The target is the SWAHA protein from Sauria, or possibly one domain of it: MAAVPLEEAEHQWLVMAAGGQWTQQLHGLLLGDASLAARRDFISGFTALHWAAKSGNCDMVTNIIRAAEKGGARVNVDARSHGGYTALHLAAIHDA

The starting binder is a nanobody, numbered sequentially along its chain: EVQLVESGGGLVQAGGSLRLSCVASGITVSRSFLAWYRQPPGNERDWVATINGGRINYADSVKGRFTVSRDNAKNTLYLQMNSLEPEDTATYYCWDIFRDIWGQGTLVTVSS

Computed backbone of the complex, before any changes:
């Protein structure tokens, strides 16, 4: 039996990321499972990077990329949400 | 009520070994996203290792020297520390990341 079911971990990760703040819990989760960086919200298709960009949190964007790379995962900065938005699109919208 | 209790800390000479335990109650260790962190004197808590299911990740500074394991029958998480160095001196904590619950910590002192 897996410790925390993969779907539950993905859900908790995305819920926390949607808060738009880089927390010790987010850091700990990503250090423990770098593949979380690629996981998508069921409804929006957002990754944690989309949420960070939408929130305008540049430190969070940087920290996600760094922590995932440290764990052997490459962050796809061009990933598109279900609405077709990249993190860059969301960052541009935030600045408006 | 969820509790995590660390034990096994002590004084050890450089090059030595020590095994820490984190006994859990109110959660199931095999079903939890758990981590070992340490706080060197006068410094912030630093990540040591994380376990979730069959996946275990280590900080570069401890990789190859430290090993995480579980005993599901005893609901206990372990940290086996080998080839200890003075910079490993710290209070070691276990952490249930999702529930945001820390143990009280156990002090490890590595002398030269």
């Amino acid at each position: 039996m897996a410790a925390v079911p993969l779907e539950e971990a993905e859900h908790q990760w995305l819920v926390m990321a949607a808060g738009g703040q880089w927390t010790q819990q987010l850091h700990g989760l990503l250090l423990g499972d770098a593949s979380l960086a690629a996981r998508r919200d069921f409804i929006s298709g957002f990754t944690a990077l989309h949420w960070a960009a939408k929130s305008g949190n540049c430190d969070m964007v940087t920290n996600i990329i760094r922590a995932a790379e440290k764990g052997g995962a490459r962050v796809n900065v061009d990933a598109r949400s279900h609405g077709g938005y990249t993190a860059l699109h969301l960052a541009a919208i935030h600045d408006a | 009520e969820v509790q995590l209790v660390e034990s096994g800390g002590g004084l050890v000479q450089a090059g030595g070994s020590l095994r820490l335990s984190c006994v859990a109650s109110g959660i199931t260790v095999s079903r939890s996203f758990l981590a070992w962190y340490r706080q060197p004197p006068g410094n912030e808590r630093d990540w040591v290792a994380t376990i979730n299911g069959g996946r275990i990740n280590y900080a570069d500074s401890v990789k190859g020297r430290f090993t995480v394991s579980r005993d599901n029958a005893k609901n206990t998480l372990y940290l086996q520390m080998n080839s200890l160095e003075p910079e490993d001196t710290a209070t070691y904590y276990c952490w249930d990341i999702f529930r945001d619950i820390w143990g009280q910590g156990t002090l490890v002192t590595v002398s030269s």

The nanobody starts out covering the target's N-terminal stretch and a helical surface. Its CDR3 lies against target Gln12, Gln24, Gln25, Gly28 and Leu29, while CDR2 meets target Leu31, Gly32 and Asp33. Every structure and outcome here is computed, with nothing measured in a laboratory. Each variant is compared with the template, meaning the best design so far, and swaps carry forward only when a variant replaces it.

## Variant 1

Methionine goes in place of Asn52, which hydrogen-bonds to the backbone of target Val4, and isoleucine in place of Trp95, which rests on target Gln24 and Gln25. Versus the template, the variant is predicted to bind far worse. No reliable pose emerges; losing either the polar amide or the broad ring could be responsible.

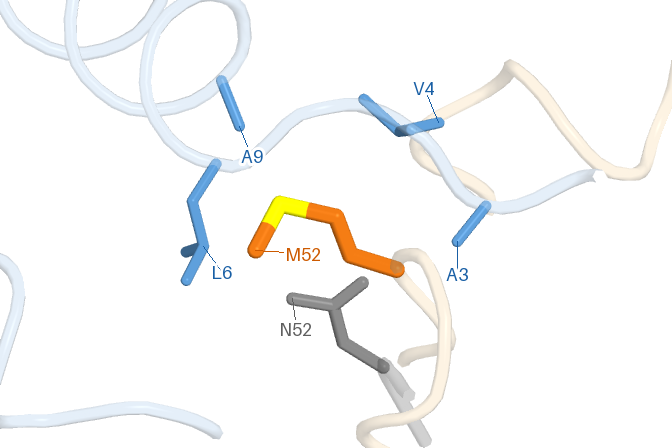
Methionine in place of Asn52 near target Ala3, Val4 and Leu6, with the old side chain gray, the new one orange and the target blue. Dashes in these pictures mark polar contacts in a single prediction; a bond that most other predictions lack is treated as absent in the text.

## Variant 2

Leucine in place of Ile97 comes with glutamine in place of Asp100. Both old residues touch target Gln25, and Ile97 also meets target Gly28 and Leu29. The predicted outcome for engagement is a large loss. The pose is uncertain, though leucine's different branching may fit poorly against the helix.

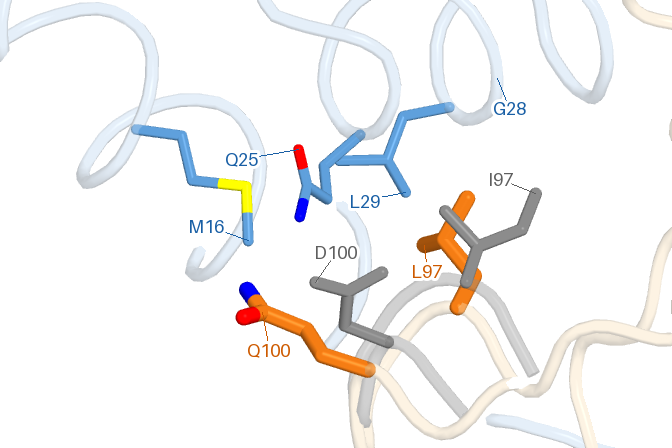
Leucine in place of Ile97 and glutamine in place of Asp100, with target Gln25, Gly28 and Leu29.

## Variant 3

Lysine goes in place of Arg31, which touches target Ala3, and tyrosine in place of Arg55, which forms a salt bridge with target Asp33. Predicted affinity is reduced. The complex is poorly defined, and removing the charge pair is a plausible cause.

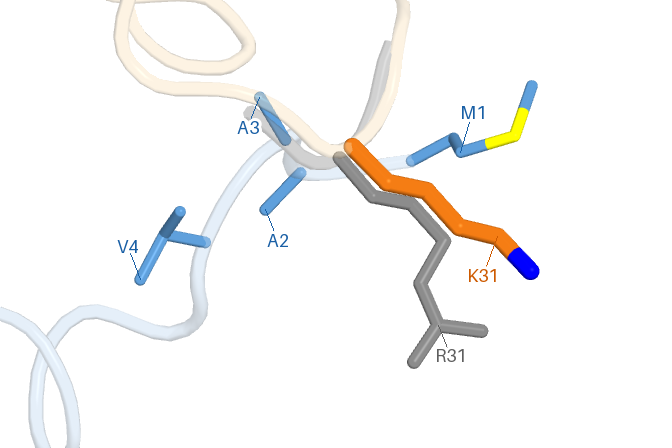
Lysine in place of Arg31, beside target Met1 through Val4.

## Variant 4

Leucine in place of Phe33, which contacts target Leu29 and Gly32, accompanies asparagine in place of Arg99, which has no lasting contact. Think of this as a large downgrade to predicted binding. With no dependable pose, the blame cannot be divided.

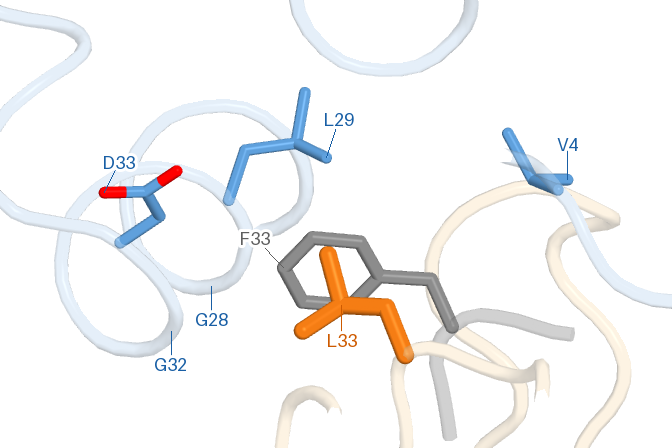
Leucine in place of Phe33, near target Leu29, Gly32 and Asp33.

## Variant 5

Alanine goes in place of Ser32, which grazes target Ala3 and Val4, and isoleucine in place of Phe33, the neighbor of target Leu29 and Gly32. Versus the template, modelled binding is about equal, so the template stays. Ala32 makes no steady contact, while Ile33 keeps target Leu29 and reaches Ala9. A ring at position 33 therefore seems dispensable.

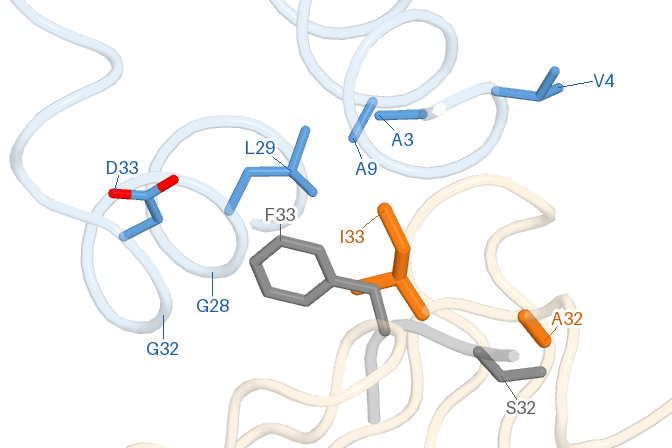
Isoleucine in place of Phe33 and alanine in place of Ser32, with target Val4, Ala9 and Leu29.

## Variant 6

Phenylalanine goes in place of Trp95, on target Gln24 and Gln25, and tryptophan in place of Phe98, which nestles among target Val4, Ala9, Gln12 and Leu29. The computed outcome is a large loss of engagement, with no credible pose. The smaller ring may cover too little, or the larger one may crowd its niche.

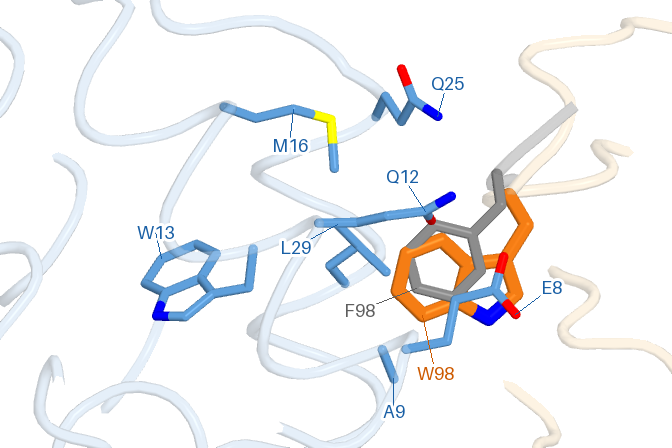
Tryptophan in place of Phe98, among target Ala9, Gln12 and Leu29.

## Variant 7

Leucine in place of Phe98, in that same niche, is paired with asparagine in place of Asp100, which touches target Gln25. Predicted affinity improves, and both swaps enter the template. Leu98 contacts target Glu8, Ala9, Gln12 and Leu29 and makes a backbone hydrogen bond with Gln25; Asn100 stays on that glutamine. Better seating of the loop or removal of a negative charge could explain the gain.

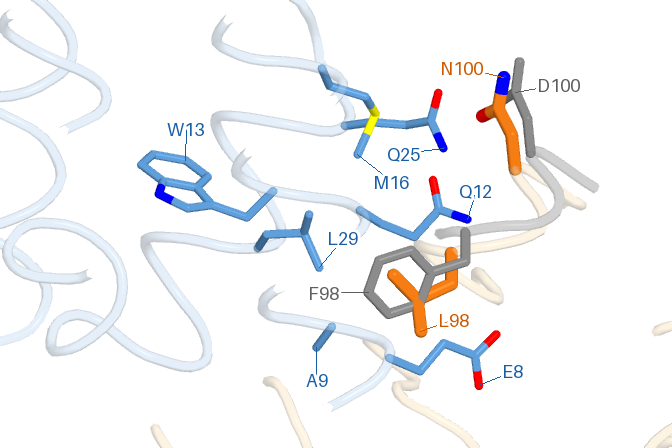
Leucine in place of Phe98 and asparagine in place of Asp100, with target Glu8, Gln12, Gln25 and Leu29.

## Variant 8

Threonine goes in place of Ile97, against target Gln25, Gly28 and Leu29, and tyrosine in place of Leu98, in the niche by target Ala9. Count this as a large predicted downgrade. No clear pose results; either swap adds a hydroxyl that could be costly to bury.

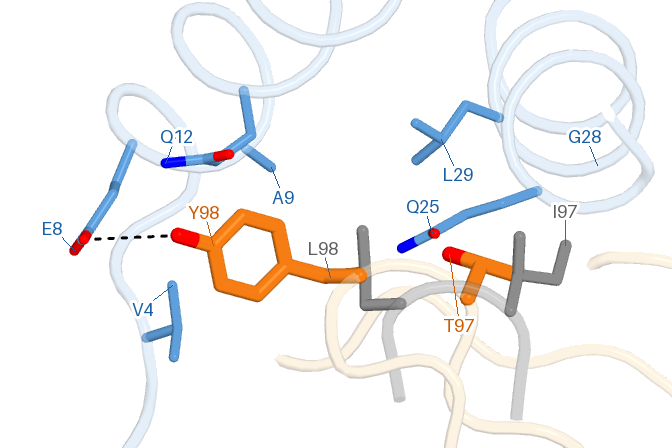
Tyrosine in place of Leu98 and threonine in place of Ile97, with target Ala9, Gln25 and Leu29.

## Variant 9

Leucine in place of Phe33, now touching target Ala9, Leu29, Gly32 and Asp33, comes with arginine in place of Asn100, beside target Gln25. Versus the template, predicted binding is far worse and the pose unresolved. Leu33 has now featured in two losses, but since isoleucine was tolerated, a missing ring is an inadequate explanation.

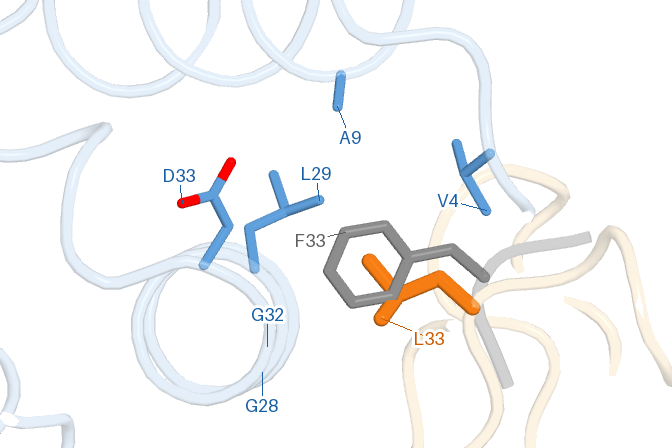
Leucine in place of Phe33, with target Ala9, Leu29 and Gly32.

## Variant 10

Lysine goes in place of Asn57, which hydrogen-bonds to the backbone of target Gly32, and methionine in place of Ile97, on target Gln25, Gly28 and Leu29. The modelled outcome is a large loss. Lys57 touches that glycine without the hydrogen bond. Met97 keeps its backbone bond to target Gln25 but stops packing against it. Either change may loosen the fit.

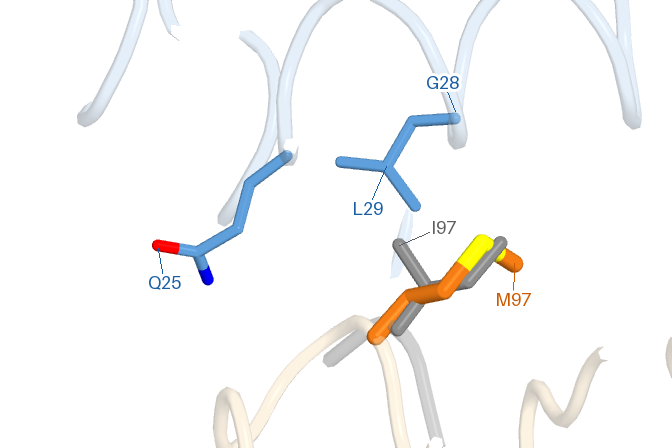
Methionine in place of Ile97, facing target Gln25, Gly28 and Leu29.

## Variant 11

Glutamate in place of Asn57, the partner of target Gly32, joins tyrosine in place of Leu98, which sits between target Gln12 and Leu29. Predicted affinity is sharply reduced, leaving no trustworthy pose. Glutamate cannot donate a side-chain hydrogen bond to a backbone carbonyl, and tyrosine may overfill the niche.

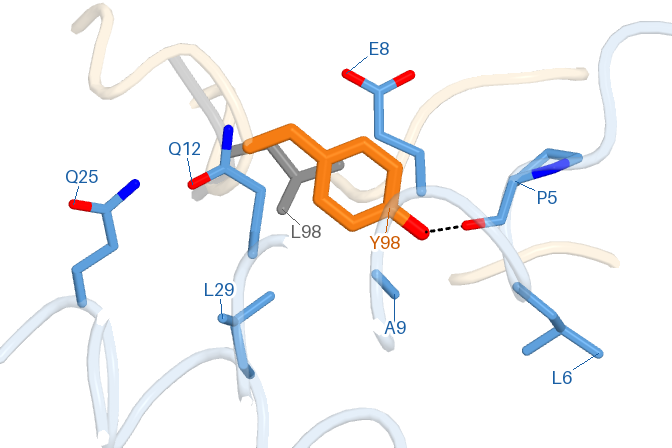
Tyrosine in place of Leu98, among target Glu8, Ala9, Gln12 and Leu29.

## Variant 12

Tyrosine goes in place of Asn52, which by now has no steady contact, and threonine in place of Ile97, on target Gln25, Gly28 and Leu29. Think of this as a predicted upgrade; both swaps join the template. Tyr52 hydrogen-bonds to the backbone of target Pro5 and Leu6 and packs against both, plus Ala9. Thr97 retains the backbone bond to target Gln25 and contact with Gly28 and Leu29.

Tyrosine's longer reach probably helps, though it is not tested alone. Threonine, branched like isoleucine, is tolerated here, which shifts suspicion for variant 8 toward Tyr98.

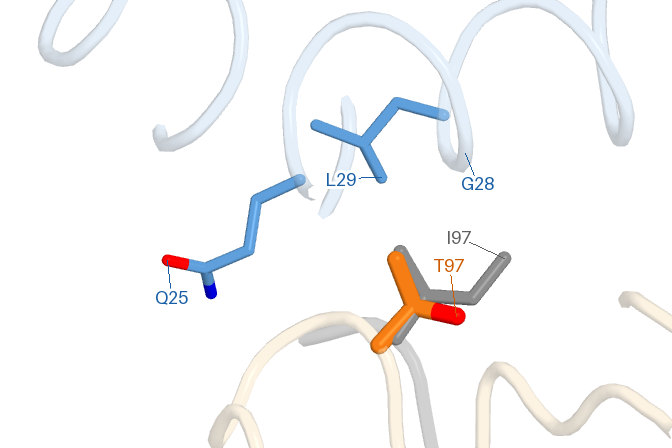
Threonine in place of Ile97, facing target Gln25, Gly28 and Leu29.

## Variant 13

Valine goes in place of Tyr52, which grips target Pro5, Leu6 and Ala9, and aspartate in place of Thr97, on target Gly28 and Leu29. Versus the template, binding is expected to be far worse. The pose is unreliable, but valine presumably falls short, while aspartate would put charge against a nonpolar patch.

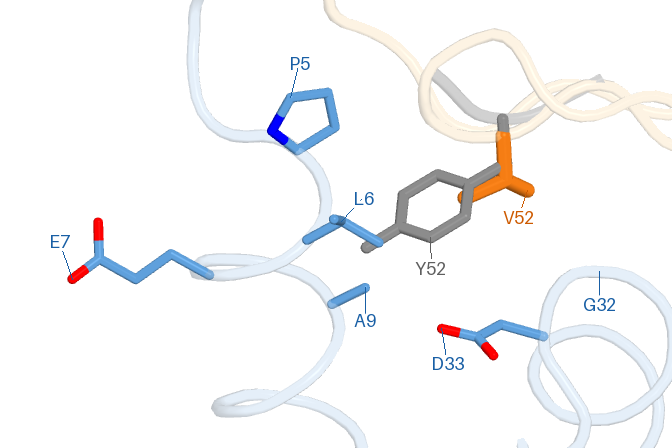
Valine in place of Tyr52, laid onto the earlier design's pose, with target Pro5, Leu6 and Ala9.

## Variant 14

Tryptophan in place of Phe33, touching target Ala9, Gly28, Leu29 and Gly32, accompanies lysine in place of Arg99, which brushes target Glu8 and Gln25. The predicted outcome is a loss. Trp33 trades target Gly28 for Asp33, Lys99 makes no lasting contact, and Tyr52 loses its backbone hydrogen bonds. The bulkier ring may be displacing the tyrosine.

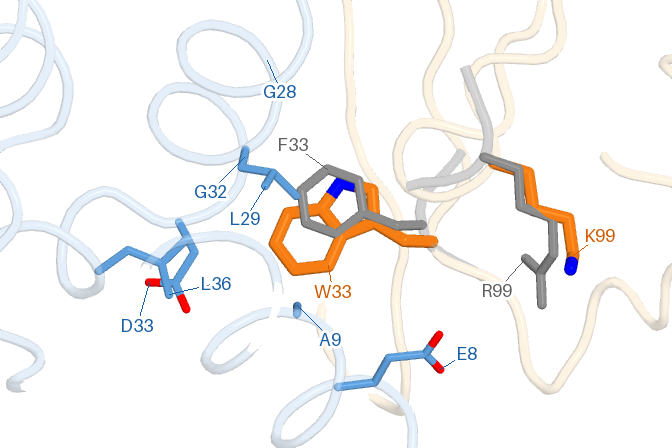
Tryptophan in place of Phe33 and lysine in place of Arg99, with target Glu8, Leu29 and Asp33.

## Variant 15

Glutamine goes in place of Tyr52, bonded to target Pro5 and Leu6, and proline in place of Asn100, beside target Gln25. Computed affinity is greatly reduced, with no settled pose. Glutamine lacks the ring's packing surface, and proline could distort CDR3.

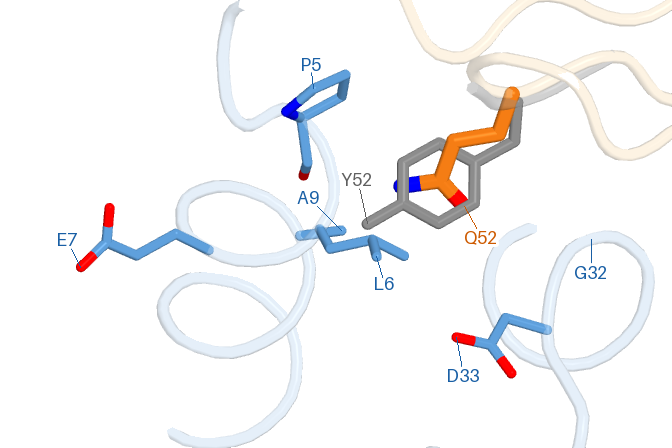
Glutamine in place of Tyr52, laid onto the earlier design's pose, with target Pro5, Leu6 and Ala9.

## Variant 16

Tryptophan in place of Phe33 comes with valine in place of Leu98; both old residues touch target Ala9 and Leu29. Regard this as a large downgrade to predicted binding. Val98 no longer reaches target Leu29, Trp33 again trades target Gly28 for Asp33, and Tyr52 loses target Ala9. Valine seems too short, possibly compounding crowding from tryptophan.

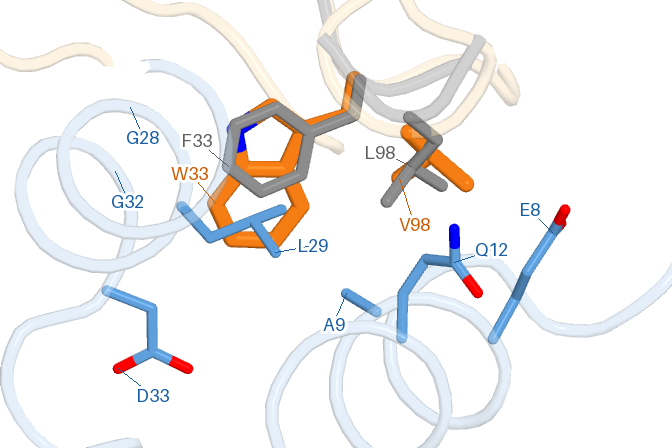
Valine in place of Leu98 and tryptophan in place of Phe33, with target Ala9, Gln12 and Leu29.

## Variant 17

Histidine goes in place of Phe33, on target Ala9, Gly28, Leu29 and Gly32, and phenylalanine in place of Leu98, on target Glu8, Ala9, Gln12 and Leu29. Versus the template, the variant is predicted to bind better, and it becomes the new template.

His33 touches only target Leu29, while Phe98 keeps leucine's contacts. Binder Arg55, Trp95 and Trp102 gain contact with target Asp33, Gly28 and Gln24, respectively, and Tyr52 shifts toward target Glu7. A smaller ring at 33 with a larger residue at 98 may let the whole face settle closer.

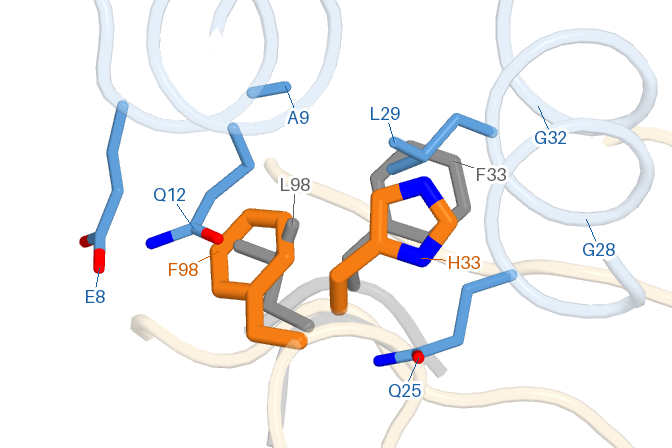
Phenylalanine in place of Leu98 and histidine in place of Phe33, with target Ala9, Gln12 and Leu29.

## Variant 18

Asparagine goes in place of Thr50, which touches target Gly32, and tryptophan in place of Tyr52, now hydrogen-bonded to target Glu7 and the Ala9 backbone. The predicted outcome is a large loss, without a convincing pose. Tryptophan may not reproduce those bonds, and asparagine may sit badly against the glycine.

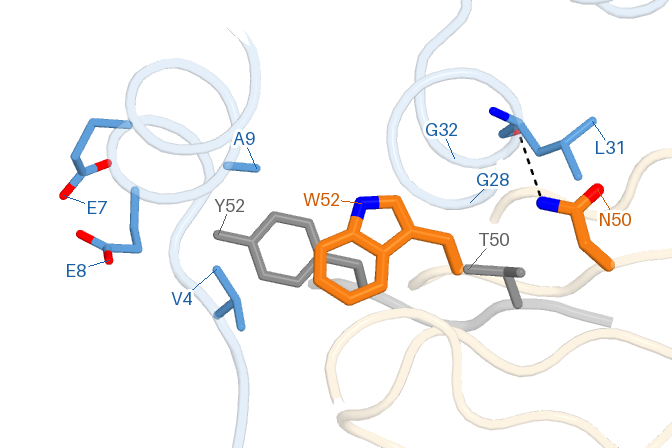
Tryptophan in place of Tyr52 and asparagine in place of Thr50, with target Glu7, Ala9 and Gly32.

## Variant 19

Phenylalanine in place of Tyr52, bonded to target Glu7 and Ala9, joins serine in place of Asn57, bonded to the backbone of target Leu31 and Gly32. Predicted affinity is heavily reduced and the pose uncertain. Phenylalanine lacks the hydroxyl and serine has less reach, so both anchors may be lost.

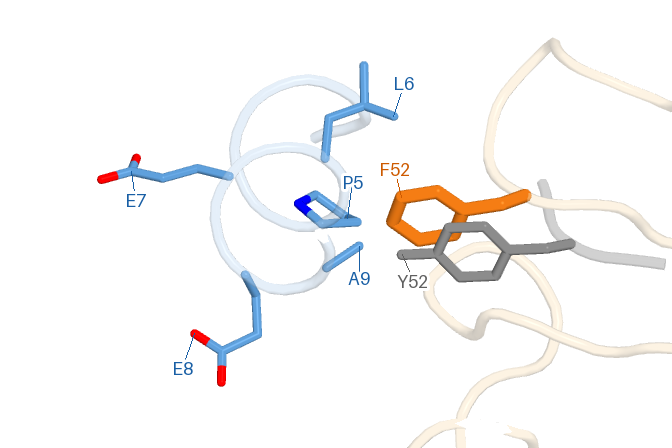
Phenylalanine in place of Tyr52, beside target Glu7, Glu8 and Ala9.

## What the target wants

The best design overall is variant 17, which differs from the start by His33, Tyr52, Thr97 and Asn100. It is predicted to bind far better, with a confidently modelled interface: EVQLVESGGGLVQAGGSLRLSCVASGITVSRSHLAWYRQPPGNERDWVATIYGGRINYADSVKGRFTVSRDNAKNTLYLQMNSLEPEDTATYYCWDTFRNIWGQGTLVTVSS

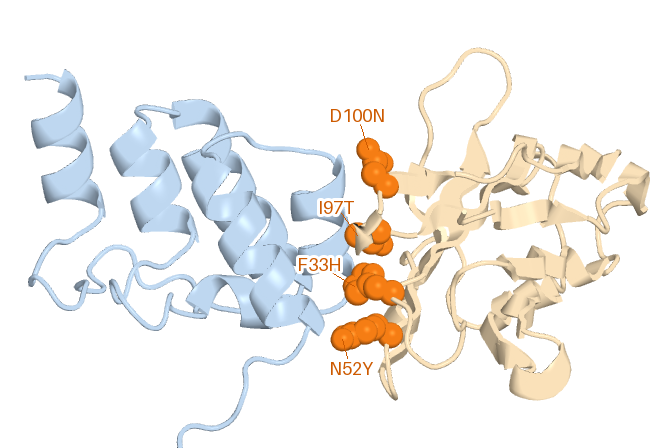
The whole final complex, with the target pale blue, the binder pale orange and side chains that differ from the start as orange spheres.

Because swaps came in pairs, each preference is an inference. In CDR3, the predictions favor phenylalanine or leucine at 98 for the niche formed by target Glu8, Ala9, Gln12 and Leu29. They favor threonine or isoleucine at 97 against target Gly28 and Leu29, with the backbones of both positions bonding to target Gln25. Trp95 and a compact Asn100 flank that glutamine.

In CDR2, they favor tyrosine at 52, offering both ring and hydroxyl to target Glu7 and Ala9, and asparagine at 57 for the backbone of target Leu31 and Gly32. Binder Trp47, Thr50 and Arg55 cover target Leu31, Gly32 and Asp33, while a modest ring, histidine, suits position 33 beside target Leu29.

The predictions argue against tryptophan or leucine at 33; tyrosine, tryptophan or valine at 98; leucine, methionine or aspartate at 97; and giving up Tyr52, Asn57 or Trp95.